Client: The target is the SIS domain of Escherichia coli glutamine--fructose-6-phosphate aminotransferase: ADELLSKVEHIQILACGTSYNSGMVSRYWFESLAGIPCDVEIASEFRYRKSAVRRNSLMITLSQSGETADTLAGLRLSKELGYLGSLAICNVPGSSLVRESDLALMTNAGTEIGVASTKAFTTQLTVLLMLVAKLSRLKGL

The starting design is a 65-residue minibinder: QSEAYIKRVTRELIAMLKLLKKNGGNASVAELKKRAPNFSDDQIESVISIFQQYYTEDMEIPDDQ

Here is the predicted structure of the unmutated complex.
Amino acid sequence: ADELLSKVEHIQILACGTSYNSGMVSRYWFESLAGIPCDVEIASEFRYRKSAVRRNSLMITLSQSGETADTLAGLRLSKELGYLGSLAICNVPGSSLVRESDLALMTNAGTEIGVASTKAFTTQLTVLLMLVAKLSRLKGL
Amino acid sequence: QSEAYIKRVTRELIAMLKLLKKNGGNASVAELKKRAPNFSDDQIESVISIFQQYYTEDMEIPDDQ
Repeated sequence: ADELLSKVEHIQILACGTSYNSGMVSRYWFESLAGIPCDVEIASEFRYRKSAVRRNSLMITLSQSGETADTLAGLRLSKELGYLGSLAICNVPGSSLVRESDLALMTNAGTEIGVASTKAFTTQLTVLLMLVAKLSRLKGL
Repeated sequence: QSEAYIKRVTRELIAMLKLLKKNGGNASVAELKKRAPNFSDDQIESVISIFQQYYTEDMEIPDDQ
């Protein structure tokens, strides 16, 4: 994990819905706290546009279920586009996004049916901030 | 979500993570609630769980901006 993360020079986040909001908050953190440029995109827009892949870009997918169709399609497309690697952040360990990504971080929002969107939001932010802390350390900041 | 909300959530989250780091991951919900009054007990339990699962001693918890 540290070997891949030490090479990261850019972050591309894909998400839908509430997870997109988590991604937008984390962009502030990646840029201001870890010094890493970060782009956040709605997964459905990513999958249907041509994009320029930044050097040593880490693809991060944010979801609750790990089964969001647009996000999974975006991940699969990204593997044809020369990303450095992929990291899934979600609540379901055996999900498609987790299985198809190089790395995974689990939000631990619980197994309750209908996990509240505010809990999903705050757990995603917690994981993202800890990732920022790790990346900041790896880059010597 | 407003800029003010984001700043508050960030400040409170950073405060909780710093306390958890200081205490080696062993802070009560009640103690963390003092640092993050706008988080529910359930949210705080999730923060503790995530910290305990992923924290490494080499991480530097950032200062609130």

How does it sit?

Consultant: The structures and binding outcomes here are all predictions, with no measurements behind them. The binder's first helix lays Ile6, Thr10, Leu13 and Leu17 across target Val25, Trp29, Leu125 and Leu129. Its third helix sets Ile50 among target Thr107, Thr123, Thr126 and Val127, while binder Tyr54 hydrogen-bonds to the backbone of target Met106. The binder's tail reaches target Leu33, Lys134 and Arg137.

Client: What does F51W+P62M do? Binder Phe51 rests against target Met130, and Pro62, in the tail, against target Leu33.

Consultant: Predicted affinity is lower, so the start remains the running best. Trp51 keeps the same partner, and Met62 adds target Ser136 and Leu141. The contacts don't explain the drop, though losing proline's rigidity might.

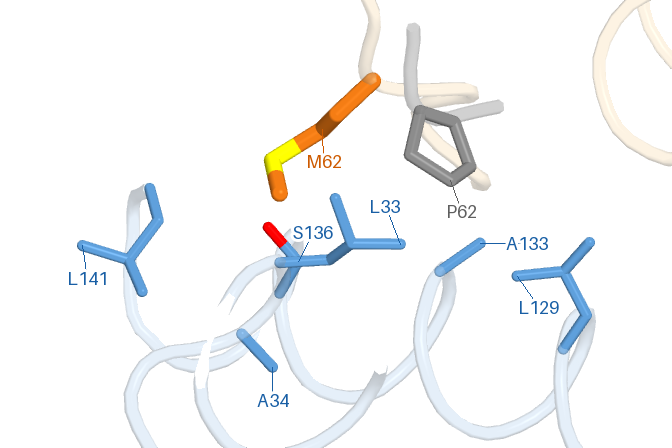
P62M is shown with the old side chain gray, the new one orange, and target residues, including Leu33, Ser136 and Leu141, blue. Each close-up shows one of several predicted models, with close polar atoms joined by dashes; some don't hold up in repeat predictions, and the text doesn't count them.

Client: And L17Y+Q65W? Binder Leu17 touches target Leu129, while the terminal Gln65 has no steady partner.

Consultant: Predicted affinity is about the same, and neither mutation is kept. Tyr17 moves to target Met130, which binder Phe51 releases, and Trp65 finds target Trp29, Ser32 and Leu33. Gains and losses may cancel.

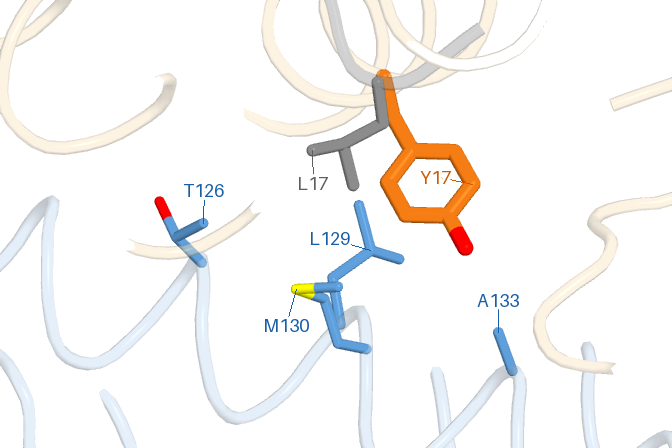
L17Y is shown beside target Leu129 and Met130.

Client: What about E3M+D42Q? Binder Glu3 has no steady contact, and Asp42, in the third helix, lies near target Glu112.

Consultant: Predicted affinity is higher, making this the running best. Met3 leans on target Tyr28, and Gln42 has no steady partner. Covering an aromatic ring and removing repulsion between like charges could both help, but their shares can't be separated.

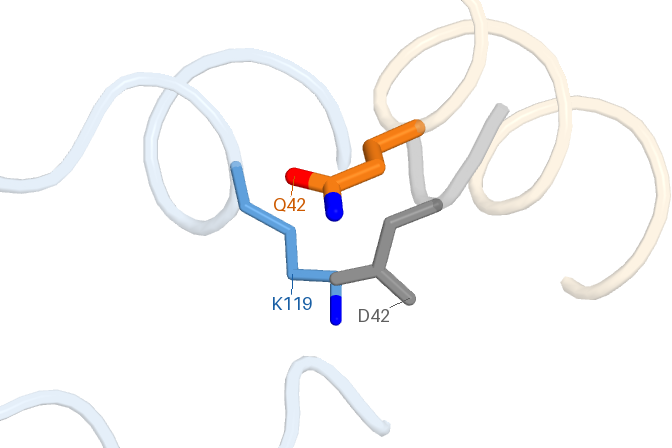
D42Q appears with target Lys119.

Client: Next is R11K+Q43E. Binder Arg11 has no steady contact, while Gln43 hydrogen-bonds to target Thr122.

Consultant: This variant has slightly lower predicted affinity and is dropped. Lys11 stays unengaged and Glu43 keeps the hydrogen bond, but binder Ile6 loses target Tyr28 and binder Leu13 loses target Trp29. Looser packing along the first helix may be the cost.

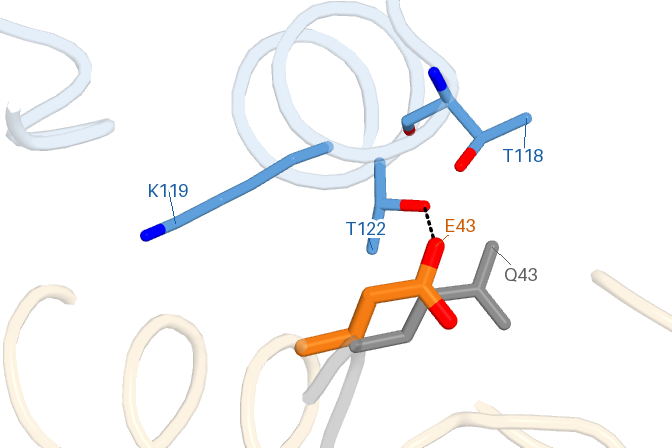
Q43E is drawn with target Thr118, Lys119 and Thr122.

Client: How about Q53M+M59L+Q65N? Binder Gln53 hydrogen-bonds to target Asn108, binder Met59 touches target Met130 and Ala133, and the terminal Gln65 is unengaged.

Consultant: The set gives higher predicted affinity and becomes the running best. Met53 trades its hydrogen bond for packing, Leu59 meets target Ala133 and Lys134, and Asn65 grazes target Tyr28. Nonpolar contact may suit positions 53 and 59, though no mutation is isolated.

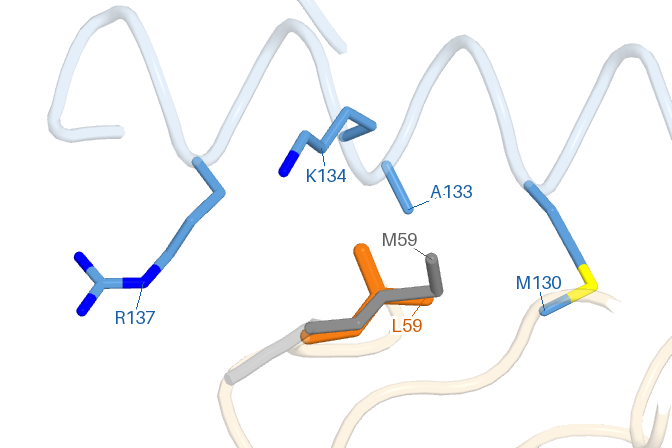
M59L is shown among target Met130, Ala133, Lys134 and Arg137.

Client: What of L13E+N65W? Binder Leu13 lies against target Trp29, Leu125 and Leu129, and binder Asn65 skims target Tyr28.

Consultant: Predicted affinity comes out lower, so both are discarded. Glu13 hydrogen-bonds to target Thr126 but gives up the hydrophobic contacts, while Trp65 gains packing around target Leu33. A charge in a greasy patch is the likelier culprit, since Trp65 appeared earlier without a net penalty.

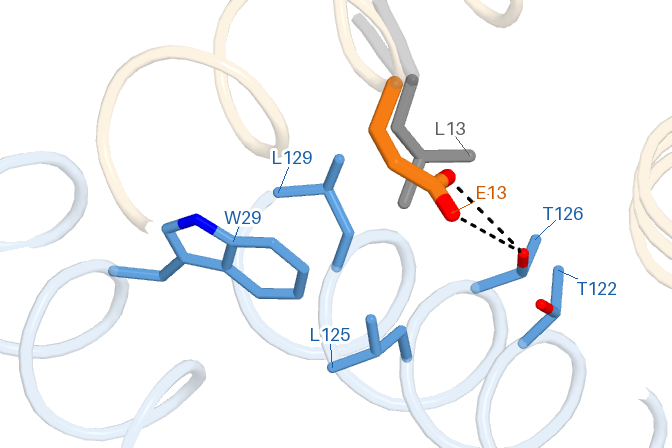
L13E is shown with target Trp29, Leu125, Thr126 and Leu129.

Client: And Q43E+S49K+F51Y, all in the third helix? Gln43 touches target Thr118 and Thr122, Ser49 brushes target Asn108, and Phe51 meets target Met130.

Consultant: Predicted affinity is essentially unchanged, and the running best stands. Glu43 still hydrogen-bonds to target Thr122, and Lys49 and Tyr51 keep their predecessors' partners. These positions seem to have some latitude.

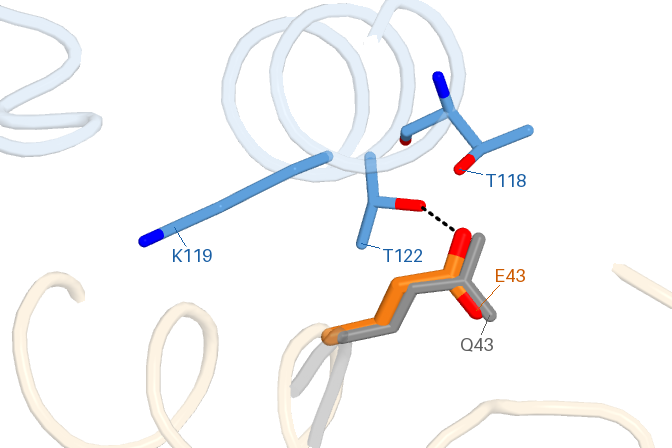
Q43E appears beside target Thr118, Lys119 and Thr122.

Client: What happens with I6L+L17M? Binder Ile6 contacts target Val25 and Tyr28, and binder Leu17 contacts target Leu129.

Consultant: Lower predicted affinity rules this pair out. Leu6 keeps the same partners and Met17 adds target Thr126 and Met130, but binder Leu13 loses target Leu125. The altered shapes may disturb neighbouring packing even though both residues remain hydrophobic.

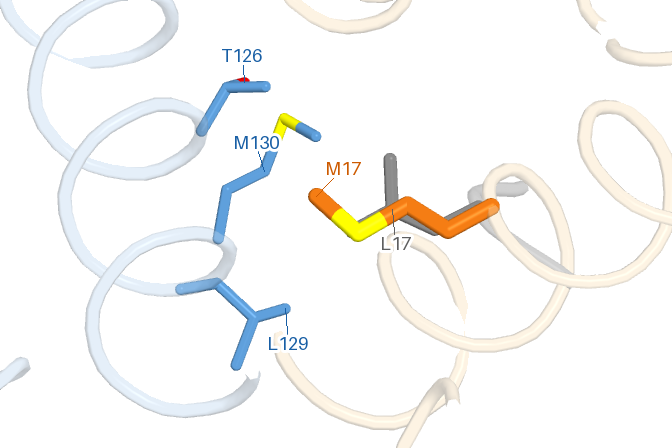
L17M is drawn with target Thr126, Leu129 and Met130.

Client: Then L17S+N65M? Again, binder Leu17 touches target Leu129, and binder Asn65 just reaches target Tyr28.

Consultant: Predicted affinity holds about level, and nothing carries forward. Ser17 hardly reaches target Leu129, while Met65 spreads over target Tyr28, Trp29 and Leu33. The tail's gain may offset the helix's loss.

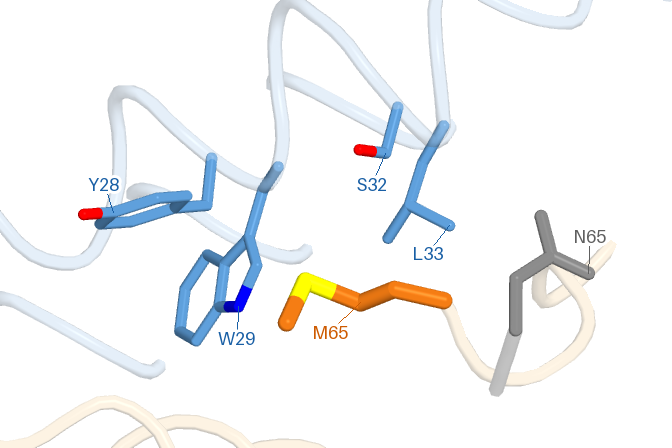
N65M is shown near target Tyr28, Trp29 and Leu33.

Client: What about Y5L+L59V? Binder Tyr5 grazes target Phe121, and binder Leu59 rests on target Ala133 and Lys134.

Consultant: Predicted affinity is far lower, so the running best stays. Leu5 has no steady contact, and Val59 retains only target Ala133. Both side chains lose reach, but such modest contact changes don't fully explain so large a fall.

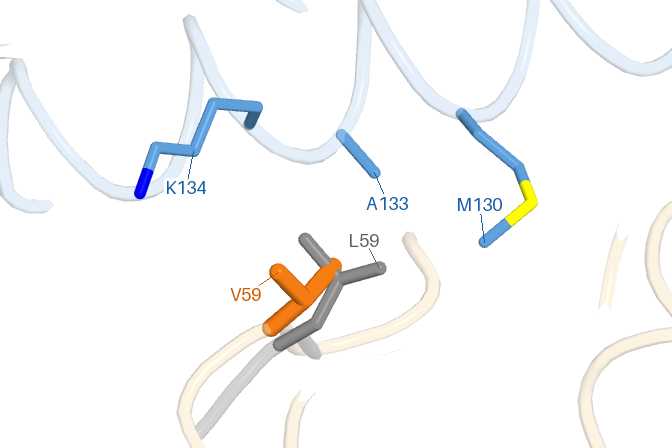
L59V appears with target Met130, Ala133 and Lys134.

Client: And T10I+F39L+N65F? Binder Thr10 hydrogen-bonds to target Trp29, Phe39 in a binder loop touches target Thr122, and Asn65 brushes target Tyr28.

Consultant: This variant is rejected, with much lower predicted affinity. Ile10 touches target Val25 and Trp29 without the hydrogen bond, Leu39 scarcely reaches target Thr122, and Phe65 meets target Tyr28 and Trp29. The whole binder shifts, taking its Ile6 and Leu13 off former partners. The threonine hydroxyl may help position the helix, although the other mutations could contribute.

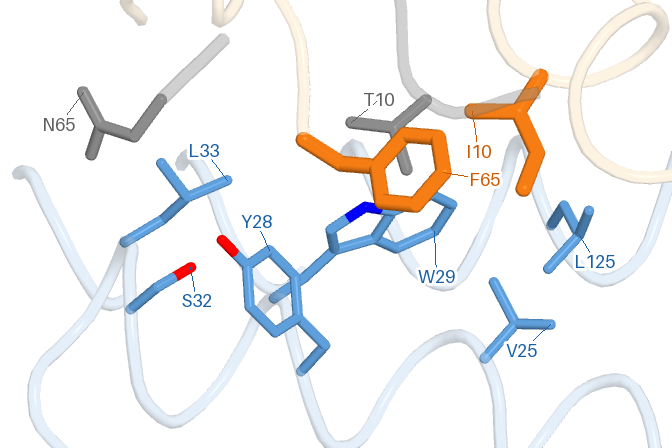
T10I and N65F are shown with target Val25, Tyr28 and Trp29.

Client: How does L13M+Q43S+D63E fare? Binder Leu13 occupies the patch by target Trp29, Gln43 contacts target Thr118 and Thr122, and Asp63 skims target Leu33.

Consultant: There is little change in predicted affinity, and the set isn't kept. Met13 preserves the hydrophobic contacts and adds target Thr126, Ser43 still hydrogen-bonds to target Thr122, and Glu63 stays marginal. The essential chemistry seems conserved.

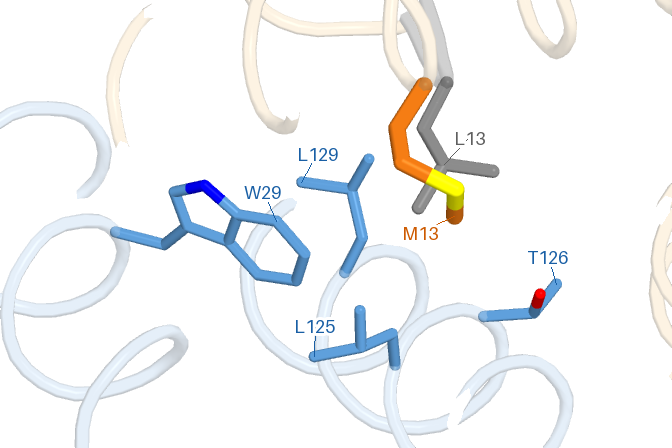
L13M is drawn among target Trp29, Leu125, Thr126 and Leu129.

Client: What does S46A+D64Y do? Ser46, in the binder's third helix, touches target Lys119, and Asp64, in its tail, grazes target Tyr28.

Consultant: Predicted affinity is slightly higher, and this becomes the running best. Ala46 keeps the lysine contact, while Tyr64 lies against target Tyr28 and hydrogen-bonds to it. That aromatic pairing may help, as may alanine's preference for helices.

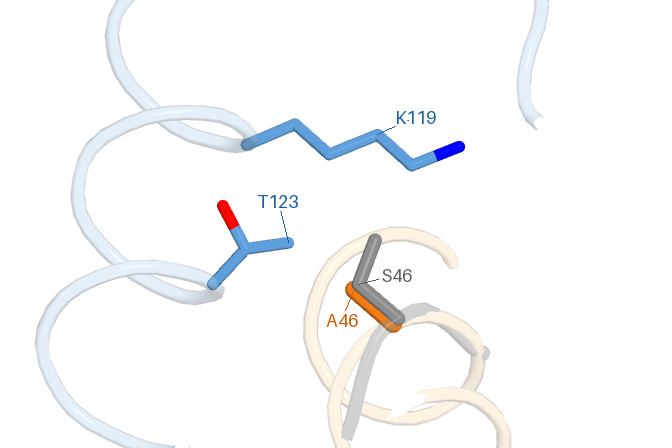
S46A is shown beside target Lys119 and Thr123.

Client: And N38H+Y55F+L59F, all in binder loops? Asn38 is unengaged, Tyr55 brushes target Met130, and Leu59 meets target Ala133 and Lys134.

Consultant: Predicted affinity stays much the same, so none is adopted. His38 and Phe55 behave like their predecessors, and Phe59 covers target Met130 and Ala133. Binder Glu60 gains a salt bridge to target Arg137 while binder Tyr64 leaves target Tyr28, perhaps an even trade.

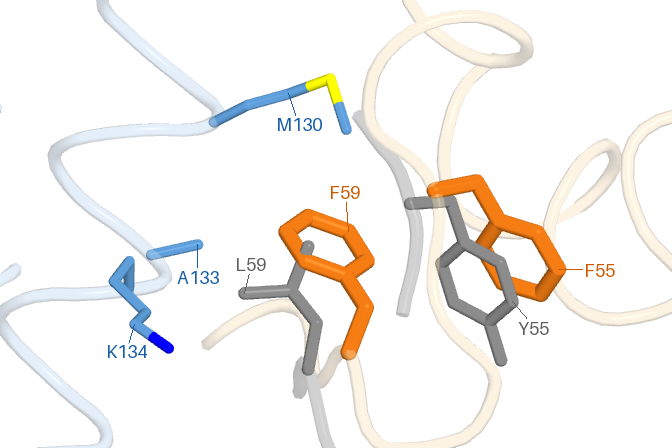
L59F and Y55F appear with target Met130, Ala133 and Lys134.

Client: What about A46D+I50F+Y64I? Binder Ala46 touches target Lys119, Ile50 nestles among the target's threonines and Val127, and binder Tyr64 pairs with target Tyr28.

Consultant: The result is far lower predicted affinity, and the running best is retained. Asp46 forms a salt bridge with target Lys119 and Phe50 adds target Asn108 and Ala109, but Ile64 disengages and binder Phe51 loses target Met130. Crowding by the ring, partial burial of the charge or the lost tail contact could outweigh the gains.

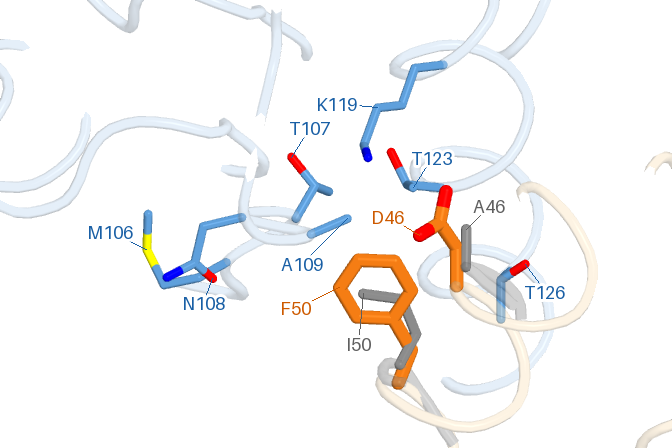
I50F and A46D are shown with target Thr107, Ala109, Lys119 and Thr123.

Client: And L13Y+F39Y? Binder Leu13 contacts target Trp29, Leu125 and Leu129, and binder Phe39 contacts target Thr122.

Consultant: Predicted affinity barely moves, and the pair is left out. Tyr13 keeps target Trp29 and Leu125, and Tyr39 keeps target Thr122. The rings probably supply enough nonpolar surface at both sites.

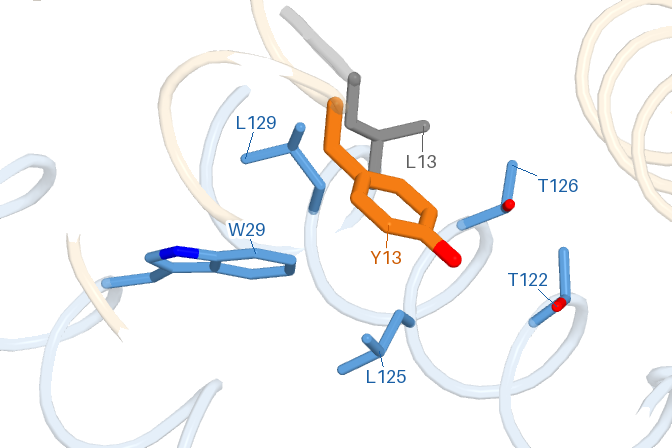
L13Y is drawn with target Trp29, Leu125 and Leu129.

Client: Which design is best overall?

Consultant: The one carrying E3M+D42Q+S46A+Q53M+M59L+D64Y+Q65N, with a confidently modelled interface and far higher predicted affinity than the start: QSMAYIKRVTRELIAMLKLLKKNGGNASVAELKKRAPNFSDQQIEAVISIFQMYYTEDLEIPDYN

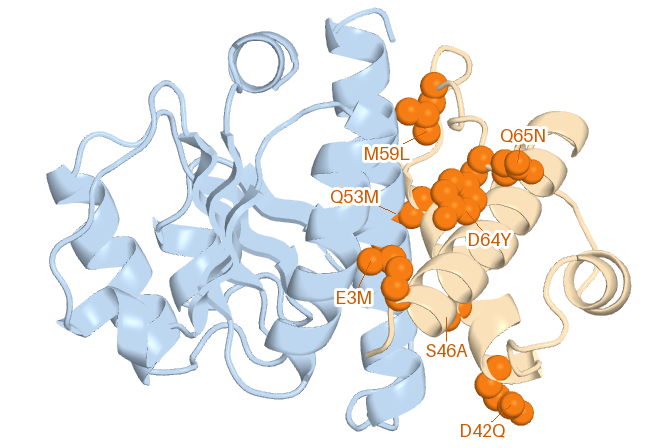
The final complex shows the target in pale blue and the binder in pale orange, with side chains that differ from the start as orange spheres.

Client: So what does this target want from a binder?

Consultant: Mutations always came in groups, so individual preferences are inferred. The predictions favor a largely hydrophobic first-helix face over target Val25, Tyr28, Trp29, Leu125 and Leu129, made of binder Met3, Ile6, Leu17 and a sizeable uncharged residue at 13, with Thr10 hydrogen-bonding to target Trp29.

Around the third helix, they favor an aromatic at binder position 39, a neutral residue at 42, a hydrogen-bonding side chain at 43 and a small one at 46. Binder Ile50, Phe51, Met53 and Tyr54 supply the packing. In the tail, they favor Leu59 against target Ala133 and Lys134 and, more tentatively, Tyr64 against target Tyr28.

They argue against a negative charge at binder position 13, shrinking 5 and 59 together, losing the hydroxyl at 10 along with the ring at 39, and combining an acid at 46 with a ring at 50 and isoleucine at 64. Extra contacts alone, especially at the tail's tip, do not reliably raise predicted affinity.